Designing a Minibinder Against ThiS, Round by Round

The target is the thiamine biosynthesis protein ThiS from Bacillales, and the binder is a 94-residue minibinder.

Target sequence: MNLIINGKTVTFGDEIETVEHLLQAQNLHERVVIVELNKNILQKEEHSDACLKDGDILEVVSFVGGG
Starting binder sequence: QILRITIEIPKGVDPIEVVYNLMKLRQDIRKYLDKHGIDSTEIVARFRAARASVAAGRLPVLLEAEVPVDLGSPEGKEIVAMRDRLREVARRPQ

Modelled complex:
């Protein structure tokens, strides 16, 4: 499966089915993140049910602590 | 018509709220430009760069963009409203 994340193509195996799986694979599952999937900004509770398909476009923003 | 967006994002802002509003404003602008066949590449890149800097805590950030838009249209008015909302969020210290 090929996804476009933050403007770059990234390849994943078949085990990646949802946004939550993607976040776990990128070690972001315990971070505060904002995710946009195909022009839709997702609520946190939507990550586990938001299914991914080949060619999906994501913007994933993680926050480093402190100001 | 050209809407000039100039927003200074200072230290001390809520970075999550600012990034959320940056993403919303970018969505409105890109939707408008794409609908009208106007190249959005440069504007999208500027917003992505500002977003990355805010998320990393690299502040202050100056966001500048020039948006070809009919300011009398409903879409143009929404873009102006989103710009003003982002400016308001950036004024409020955390």
């Amino acid at each position: 499966m090929n996804l476009i994340i933050n403007g770059k193509t990234v390849t994943f195996g078949d085990e990646i089915e949802t946004v939550e799986h993607l976040l776990q694979a990128q070690n972001l599952h315990e971070r505060v993140v904002i995710v946009e999937l195909n022009k839709n900004i997702l609520q946190k509770e939507e990550h586990s049910d938001a299914c991914l398909k080949d060619g999906d476009i994501l913007e994933v923003v993680s926050f480093v602590g402190g100001g | 018509q050209i809407l000039r967006i100039t927003i200074e994002i200072p230290k001390g802002v809520d970075p999550i709220e600012v990034v959320y509003n940056l993403m919303k404003l970018r969505q409105d602008i890109r939707k408008y430009l794409d609908k009208h066949g106007i190249d959005s590449t440069e504007i999208v890149a500027r917003f992505r760069a500002a977003r990355a800097s805010v998320a990393a805590g690299r502040l202050p950030v100056l966001l500048e963009a020039e948006v070809p838009v009919d300011l009398g249209s409903p879409e143009g008015k929404e873009i102006v409203a989103m710009r003003d909302r982002l400016r308001e969020v950036a004024r409020r210290p955390q």

Every structure, contact and binding effect described here was computed by a model; none was measured in a laboratory.

1. The first round paired p.Gln27Met + p.Lys31Arg, both on the binder's helix 1. Gln27 lay against Glu36 and Ile41 of the target and hydrogen-bonded to the backbone of target Lys39, while Lys31 had no steady contact. The double mutant is expected to be a stronger binder than the starting design, so both mutations were carried forward. Met27 kept Glu36 and Ile41 and added contact with the Lys39 side chain, while Arg31 brushed Lys39. The binder's Arg26 lost its salt bridge with target Glu59, so the gain was not free. A plausible reason is that methionine, long and greasy, suits Ile41 better than a polar glutamine, but the two mutations were not tested apart.

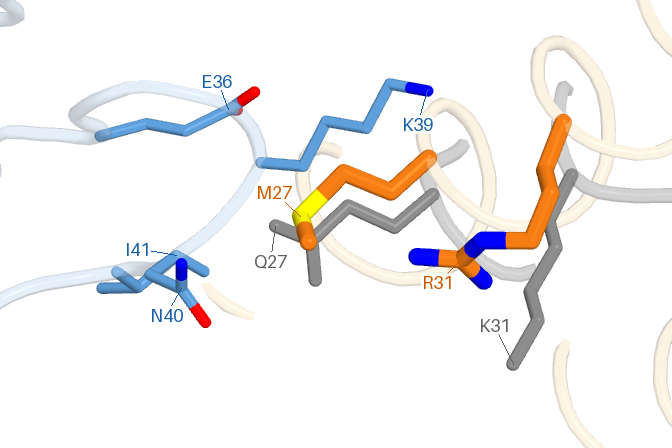
Close-up of p.Gln27Met + p.Lys31Arg near target residues Glu36, Lys39, Asn40 and Ile41, with the old side chains in gray, the new ones in orange and the target in blue. Here and below, any dashes link polar atoms that lie close in one sampled model; the text follows the consensus of the predictions, so the two can differ.

2. Round 2 tried p.Val19Lys + p.Met23Gln, also on helix 1. Val19 sat against Ile34, Val61 and Phe63 of the target, and Met23 against Ile34 and Val61. The pair is expected to be a much weaker binder, and the running best stayed as it was. The model could not place this variant reliably on the target, so there are no new contacts to interpret. The likely problem is that a charged and a polar side chain replaced two greasy ones facing a greasy patch; how much each contributed is unknown.

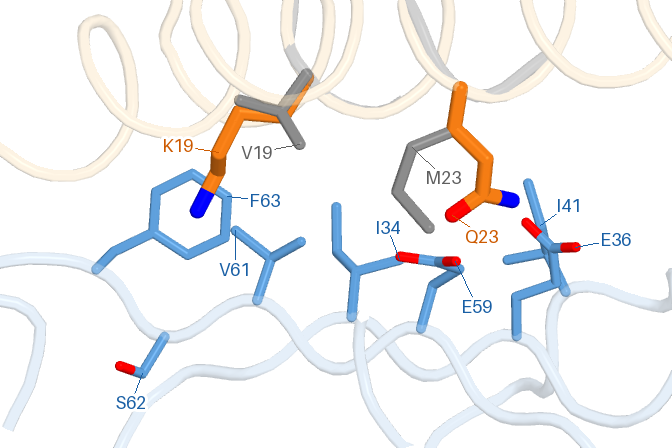
Close-up of p.Val19Lys + p.Met23Gln, laid onto the earlier design's pose, near target residues Ile34, Val61 and Phe63.

3. Next came a single mutation, p.Met27Lys. Met27, inherited from round 1, touched Glu36, Lys39 and Ile41 of the target. The lysine variant is expected to be a weaker binder, and it was dropped. Lys27 hydrogen-bonded to the backbone of target Lys39 and lay along that residue, but its contacts with Glu36 and Ile41 were gone. Arg26 regained its salt bridge with Glu59, which evidently did not make up the difference. Lysine probably suits this spot poorly because it sets a positive charge beside the target's own Lys39.

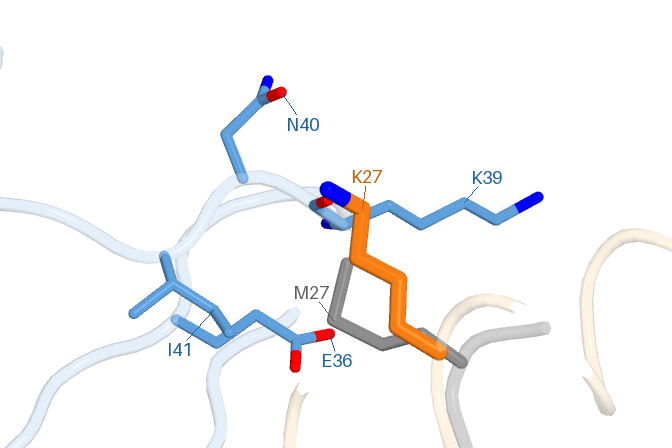
Close-up of p.Met27Lys near target residues Glu36, Lys39 and Ile41.

4. The opposite charge was tested at the same position with p.Met27Glu, again replacing a side chain that touched Glu36, Lys39 and Ile41. This variant, too, is expected to be a weaker binder, and the running best kept Met27. Glu27 still contacted Lys39 but came close to Glu36, which is also negative, and that repulsion is a likely cost. On helix 2, Arg48 and Arg51 both lost their contacts with target Asn6, a change the mutation itself does not readily explain.

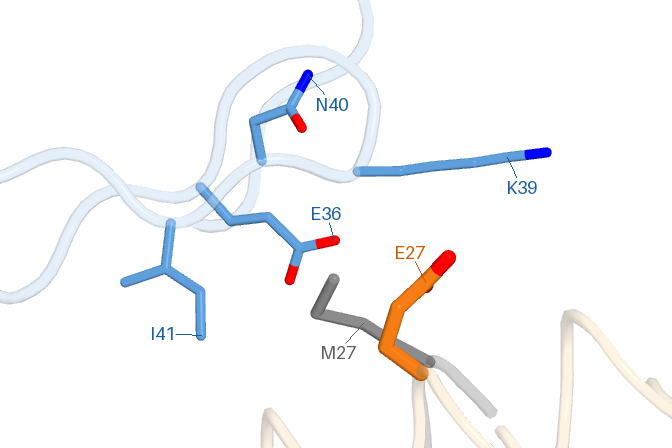
Close-up of p.Met27Glu near target residues Glu36, Lys39 and Ile41.

5. Attention moved to helix 2 with p.Arg51Ile + p.Ser53Ala. Arg51 formed a salt bridge with target Glu59, hydrogen-bonded to Asn6 and lay against Val61; Ser53 had no steady contact. The combination is expected to be a stronger binder, and it became the new running best. Ile51 touched only Val61, and Ala53 touched nothing. Elsewhere, Arg26 regained its salt bridge with Glu59, Arg30 formed one with Glu36, and Met27 reached Asn40. Isoleucine may simply be a better match for greasy Val61, with other arginines still serving Glu59, though the pair was never separated.

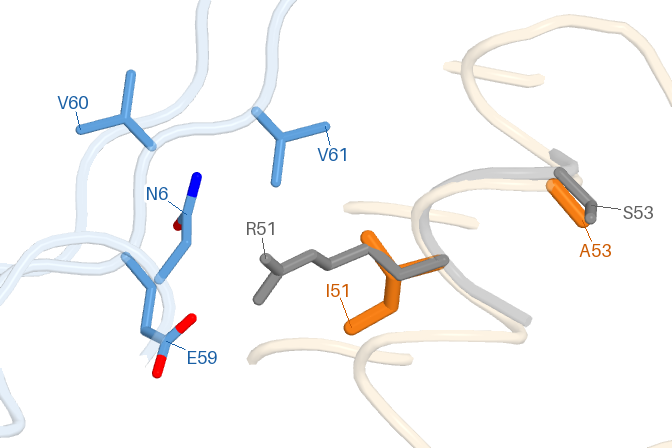
Close-up of p.Arg51Ile + p.Ser53Ala near target residues Asn6, Glu59 and Val61.

6. Round 6 combined p.Met23Thr + p.Arg30Tyr on helix 1. Met23 touched Ile34 and Val61 of the target, and Arg30 formed salt bridges with Glu36 and Glu59 while lying along Lys39. The double mutant is expected to be a far weaker binder, so neither mutation was kept. Thr23 contacted only Ile41, and Tyr30 only Lys39. The losses fit a shorter side chain that no longer fills the greasy patch and a neutral one that cannot pair with the glutamates, but their shares cannot be told apart.

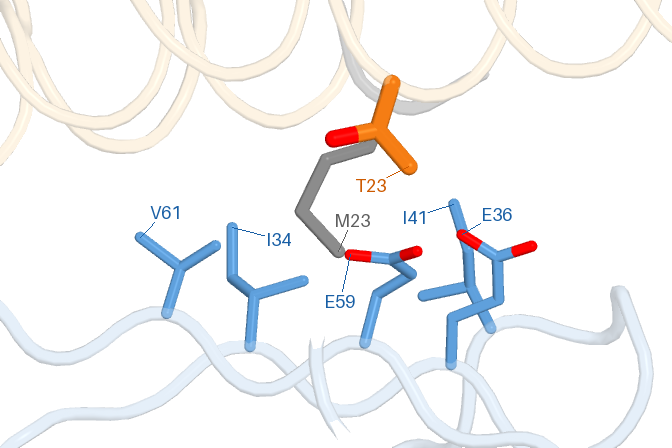
Close-up of p.Met23Thr near target residues Ile34, Ile41 and Val61.

7. A single mutation on helix 2 followed: p.Arg48Gln. Arg48 formed a salt bridge with target Glu59, and it both touched Asn6 and hydrogen-bonded to that residue's backbone. With glutamine there, the design is expected to be a much weaker binder, and Arg48 was retained. Gln48 made only slight contact with Glu59. Arg26 also lost its hold on Glu59, and Met27 its contact with Glu36. Because this mutation stood alone, the drop can be traced to it, and the loss of positive charge opposite Glu59 is the likeliest cause.

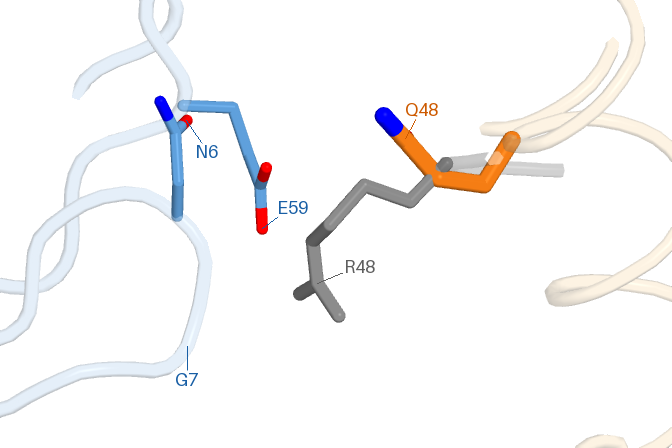
Close-up of p.Arg48Gln near target residues Asn6 and Glu59.

8. Round 8 returned to helix 1 with p.Met27Glu + p.Arg30Tyr. Met27 now touched Glu36, Lys39, Asn40 and Ile41 of the target, and Arg30 held its salt bridges with Glu36 and Glu59. Together, the changes are expected to make a far weaker binder, and the running best was unchanged. Glu27 again sat near the like-charged Glu36, Tyr30 kept only Lys39, and Arg31 lost its contacts with Lys39. One negative charge gained and one positive charge lost beside acidic target residues is a reasonable explanation for the pair as a whole.

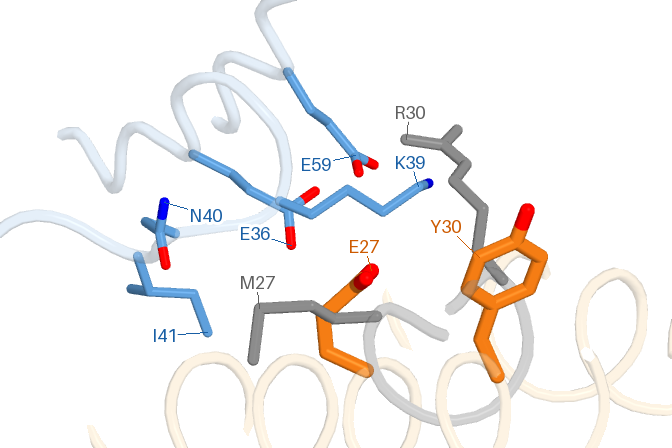
Close-up of p.Met27Glu + p.Arg30Tyr near target residues Glu36, Lys39, Ile41 and Glu59.

9. Two arginines changed at once in p.Arg26Val + p.Arg48His. Arg26 on helix 1 formed salt bridges with Glu36 and Glu59 of the target; Arg48 on helix 2 paired with Glu59 and held Asn6. This variant is expected to be a far weaker binder, and both arginines stayed. Val26 made no steady contact and His48 only grazed Glu59. Arg30 also lost its salt bridge with Glu59. The shared deficit is positive charge facing Glu59, although the round does not show which replacement hurt more.

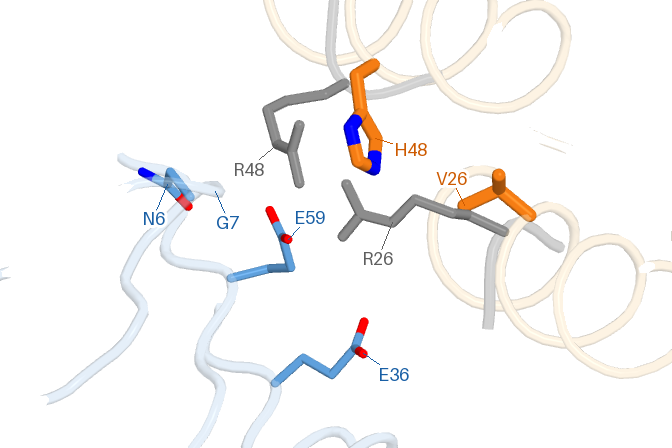
Close-up of p.Arg26Val + p.Arg48His near target residues Asn6, Glu36 and Glu59.

10. The tenth round tested p.Ile16Trp + p.Arg48Asp. Ile16 on helix 1 touched Val32 and Phe63 of the target, while Arg48 had its usual contacts with Glu59 and Asn6. The pair is expected to be a much weaker binder and was set aside. Trp16 kept both of its neighbors and added Ile34, whereas Asp48 faced Glu59 with a matching negative charge. That repulsion is the more obvious suspect, but tryptophan at position 16 was not tested alone, so its own effect remains open.

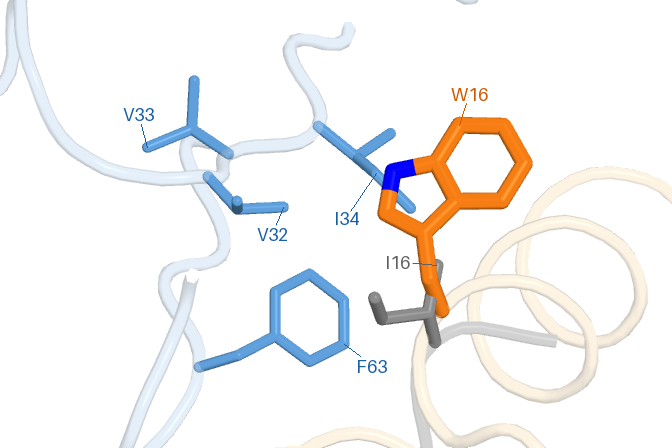
Close-up of p.Ile16Trp near target residues Val32, Ile34 and Phe63.

11. In round 11 the only mutation was p.Lys24Phe, on helix 1, where Lys24 lay against target Ile41. The phenylalanine variant is expected to be a stronger binder and became the running best. Phe24 touched the same Ile41, and Ile16 lost its contact with Val32, so the contact list alone does not account for the gain. The probable reason is the kind of contact: a greasy aromatic ring suits isoleucine better than a charged lysine does.

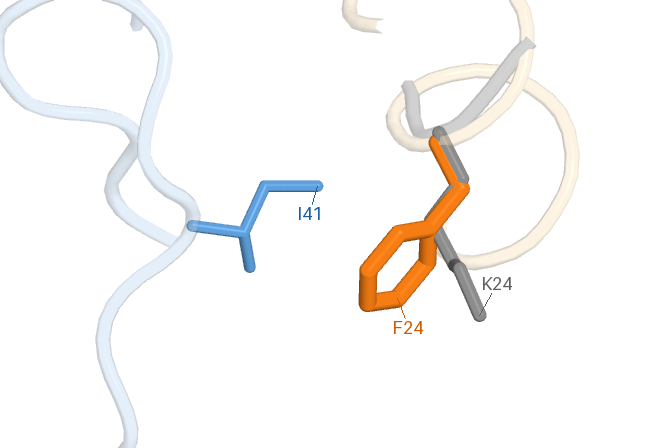
Close-up of p.Lys24Phe near target residue Ile41.

12. Round 12 joined p.Pro15Val on helix 1 to p.Arg46Pro on helix 2. Pro15 made slight contact with target Phe63, and Arg46 had no steady contact. The result is expected to be a far weaker binder, and the running best stood. Val15 actually settled more firmly against Phe63, while Pro46 still touched nothing. Arg30 lost its salt bridge with Glu59. The contacts do not explain so large a drop; since proline tends to disrupt helices, p.Arg46Pro may have disturbed helix 2, but the round cannot confirm it.

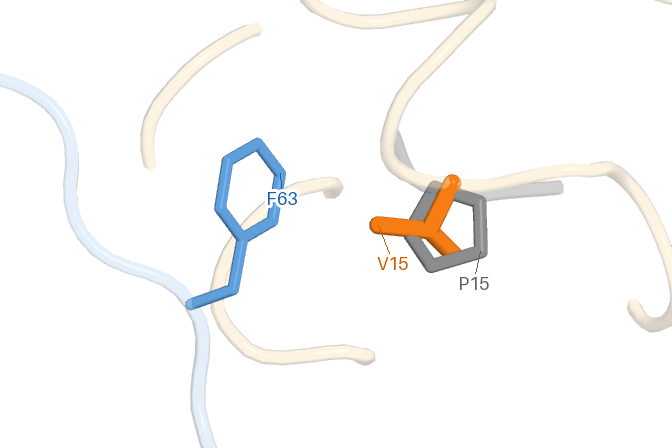
Close-up of p.Pro15Val near target residue Phe63.

13. Next was p.Met23Asp + p.Arg26His on helix 1. Met23 touched Ile34 and Val61 of the target, and Arg26 formed salt bridges with Glu36 and Glu59. The double mutant is expected to be a much weaker binder, and neither mutation was adopted. The model again gave no dependable placement, so the new contacts cannot be read. A negative charge in place of a greasy side chain beside Ile34 and Val61 would be a poor match, and losing Arg26 may have added to the damage.

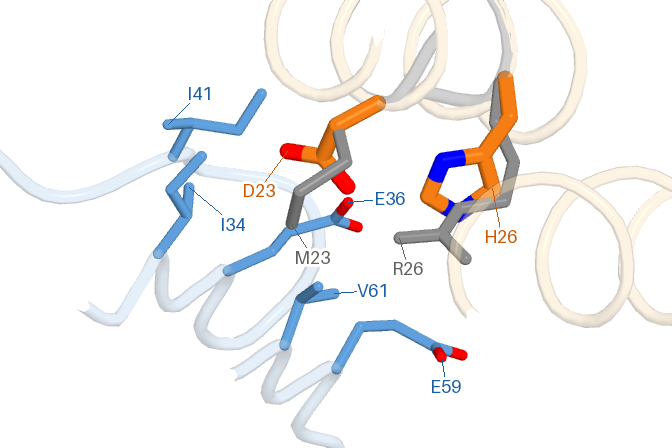
Close-up of p.Met23Asp + p.Arg26His, laid onto the earlier design's pose, near target residues Ile34, Glu36, Glu59 and Val61.

14. Round 14 changed neighbors, p.Arg26Met + p.Met27Gln. Arg26 bridged Glu36 and Glu59 of the target, and Met27 touched Glu36, Lys39, Asn40 and Ile41. This version is expected to be a far weaker binder, leaving the running best in place. Met26 only skimmed Glu36, and Gln27 kept Ile41 alone. Arg30 lost its salt bridge with Glu59, and Arg31 its contacts with Lys39 and Asn40. New contacts from Ile16 to Val32 and Val19 to Ile34 did not compensate. An uncharged residue at 26 cannot pair with the two glutamates, which probably matters here.

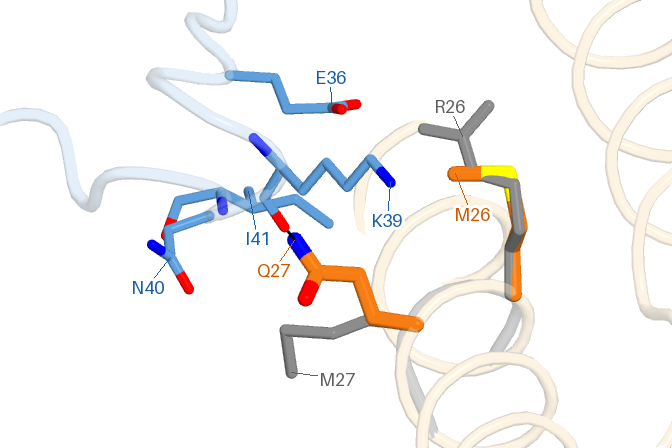
Close-up of p.Arg26Met + p.Met27Gln near target residues Glu36, Lys39, Asn40 and Ile41.

15. The fifteenth round moved away from the interface with p.Glu8Leu, on the binder's strand 1. Glu8 had no steady contact with the target. The variant is expected to bind about as well as its parent, so the running best was not replaced. Leu8 touched nothing on the target either, which fits the absence of a clear effect.

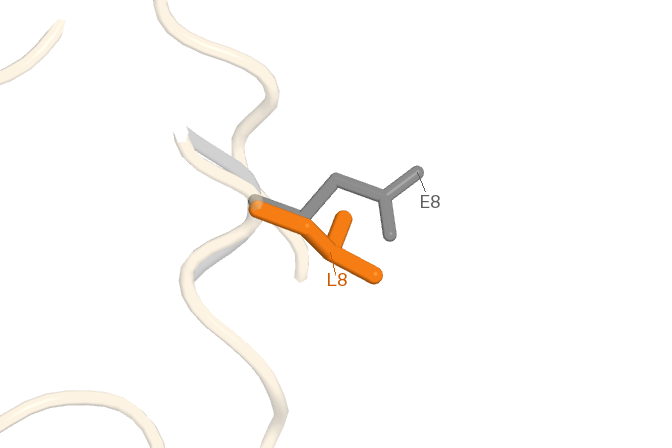
Close-up of p.Glu8Leu, with no target residue close enough to be drawn.

16. Position 23 was then changed by itself, in p.Met23Glu. Met23 lay against Ile34 and Val61 of the target. The glutamate variant is expected to be a far weaker binder, and Met23 remained. Glu23 still touched Ile34 but lost Val61 and came near the like-charged Glu36, while Val19 also lost Val61. With no second mutation to share the blame, the outcome points to position 23 itself, where a negative charge suits neither the greasy patch nor the glutamate beside it.

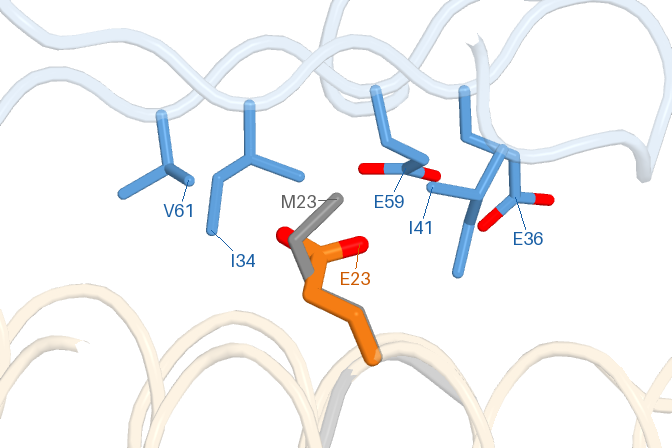
Close-up of p.Met23Glu near target residues Ile34, Glu36 and Val61.

17. The last round combined p.Arg26Tyr + p.Arg48Pro, one on each helix. Arg26 formed salt bridges with Glu36 and Glu59 of the target, and Arg48 bridged Glu59 and held Asn6. The pair is expected to be a much weaker binder, and it was not carried forward. Neither Tyr26 nor Pro48 made steady contact. Met23 gained Ile41, but Met27 lost Glu36 and Asn40. Removing two positive charges opposite acidic residues is the likely reason, with the share of each unresolved.

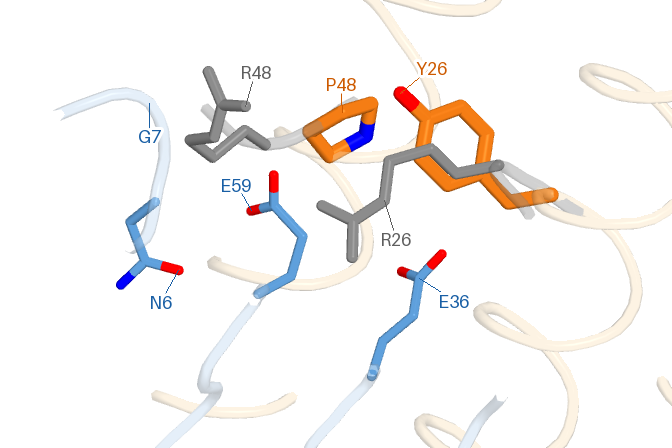
Close-up of p.Arg26Tyr + p.Arg48Pro near target residues Asn6, Glu36 and Glu59.

The overall best was therefore the design from round 11, carrying p.Lys24Phe, p.Gln27Met, p.Lys31Arg, p.Arg51Ile and p.Ser53Ala. It is expected to be a far stronger binder than the starting design.

Final binder sequence: QILRITIEIPKGVDPIEVVYNLMFLRMDIRRYLDKHGIDSTEIVARFRAAIAAVAAGRLPVLLEAEVPVDLGSPEGKEIVAMRDRLREVARRPQ

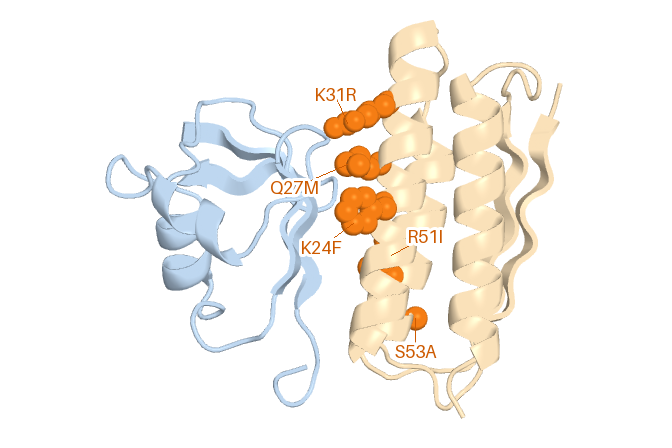
The whole final complex, with the target in pale blue, the binder in pale orange and the side chains that differ from the start as orange spheres.

What does this target want from a binder? The predictions favor a greasy core flanked by positive charge. In the core, binder position 23 needs a long, greasy side chain against target Ile34 and Val61: glutamate alone was predicted to be very costly, and threonine, glutamine and aspartate did no better in combinations. Val19 and Ile51 also face Val61, although their evidence comes from paired mutations. Phenylalanine at 24 is favored against Ile41, and methionine at 27 was preferred over either charge when tested alone.

Around that core, target Glu36 and Glu59 call for arginines. Arg48 has the clearest support, since glutamine there was predicted to be much worse on its own. Arg26 and Arg30 look important too, but they were replaced only alongside other mutations. The main things to avoid are negative charges near Glu36 or Glu59, and polar or charged side chains facing Ile34 and Val61. Positions 15, 16 and 46 remain unsettled, and position 8, away from the interface, seems to matter little.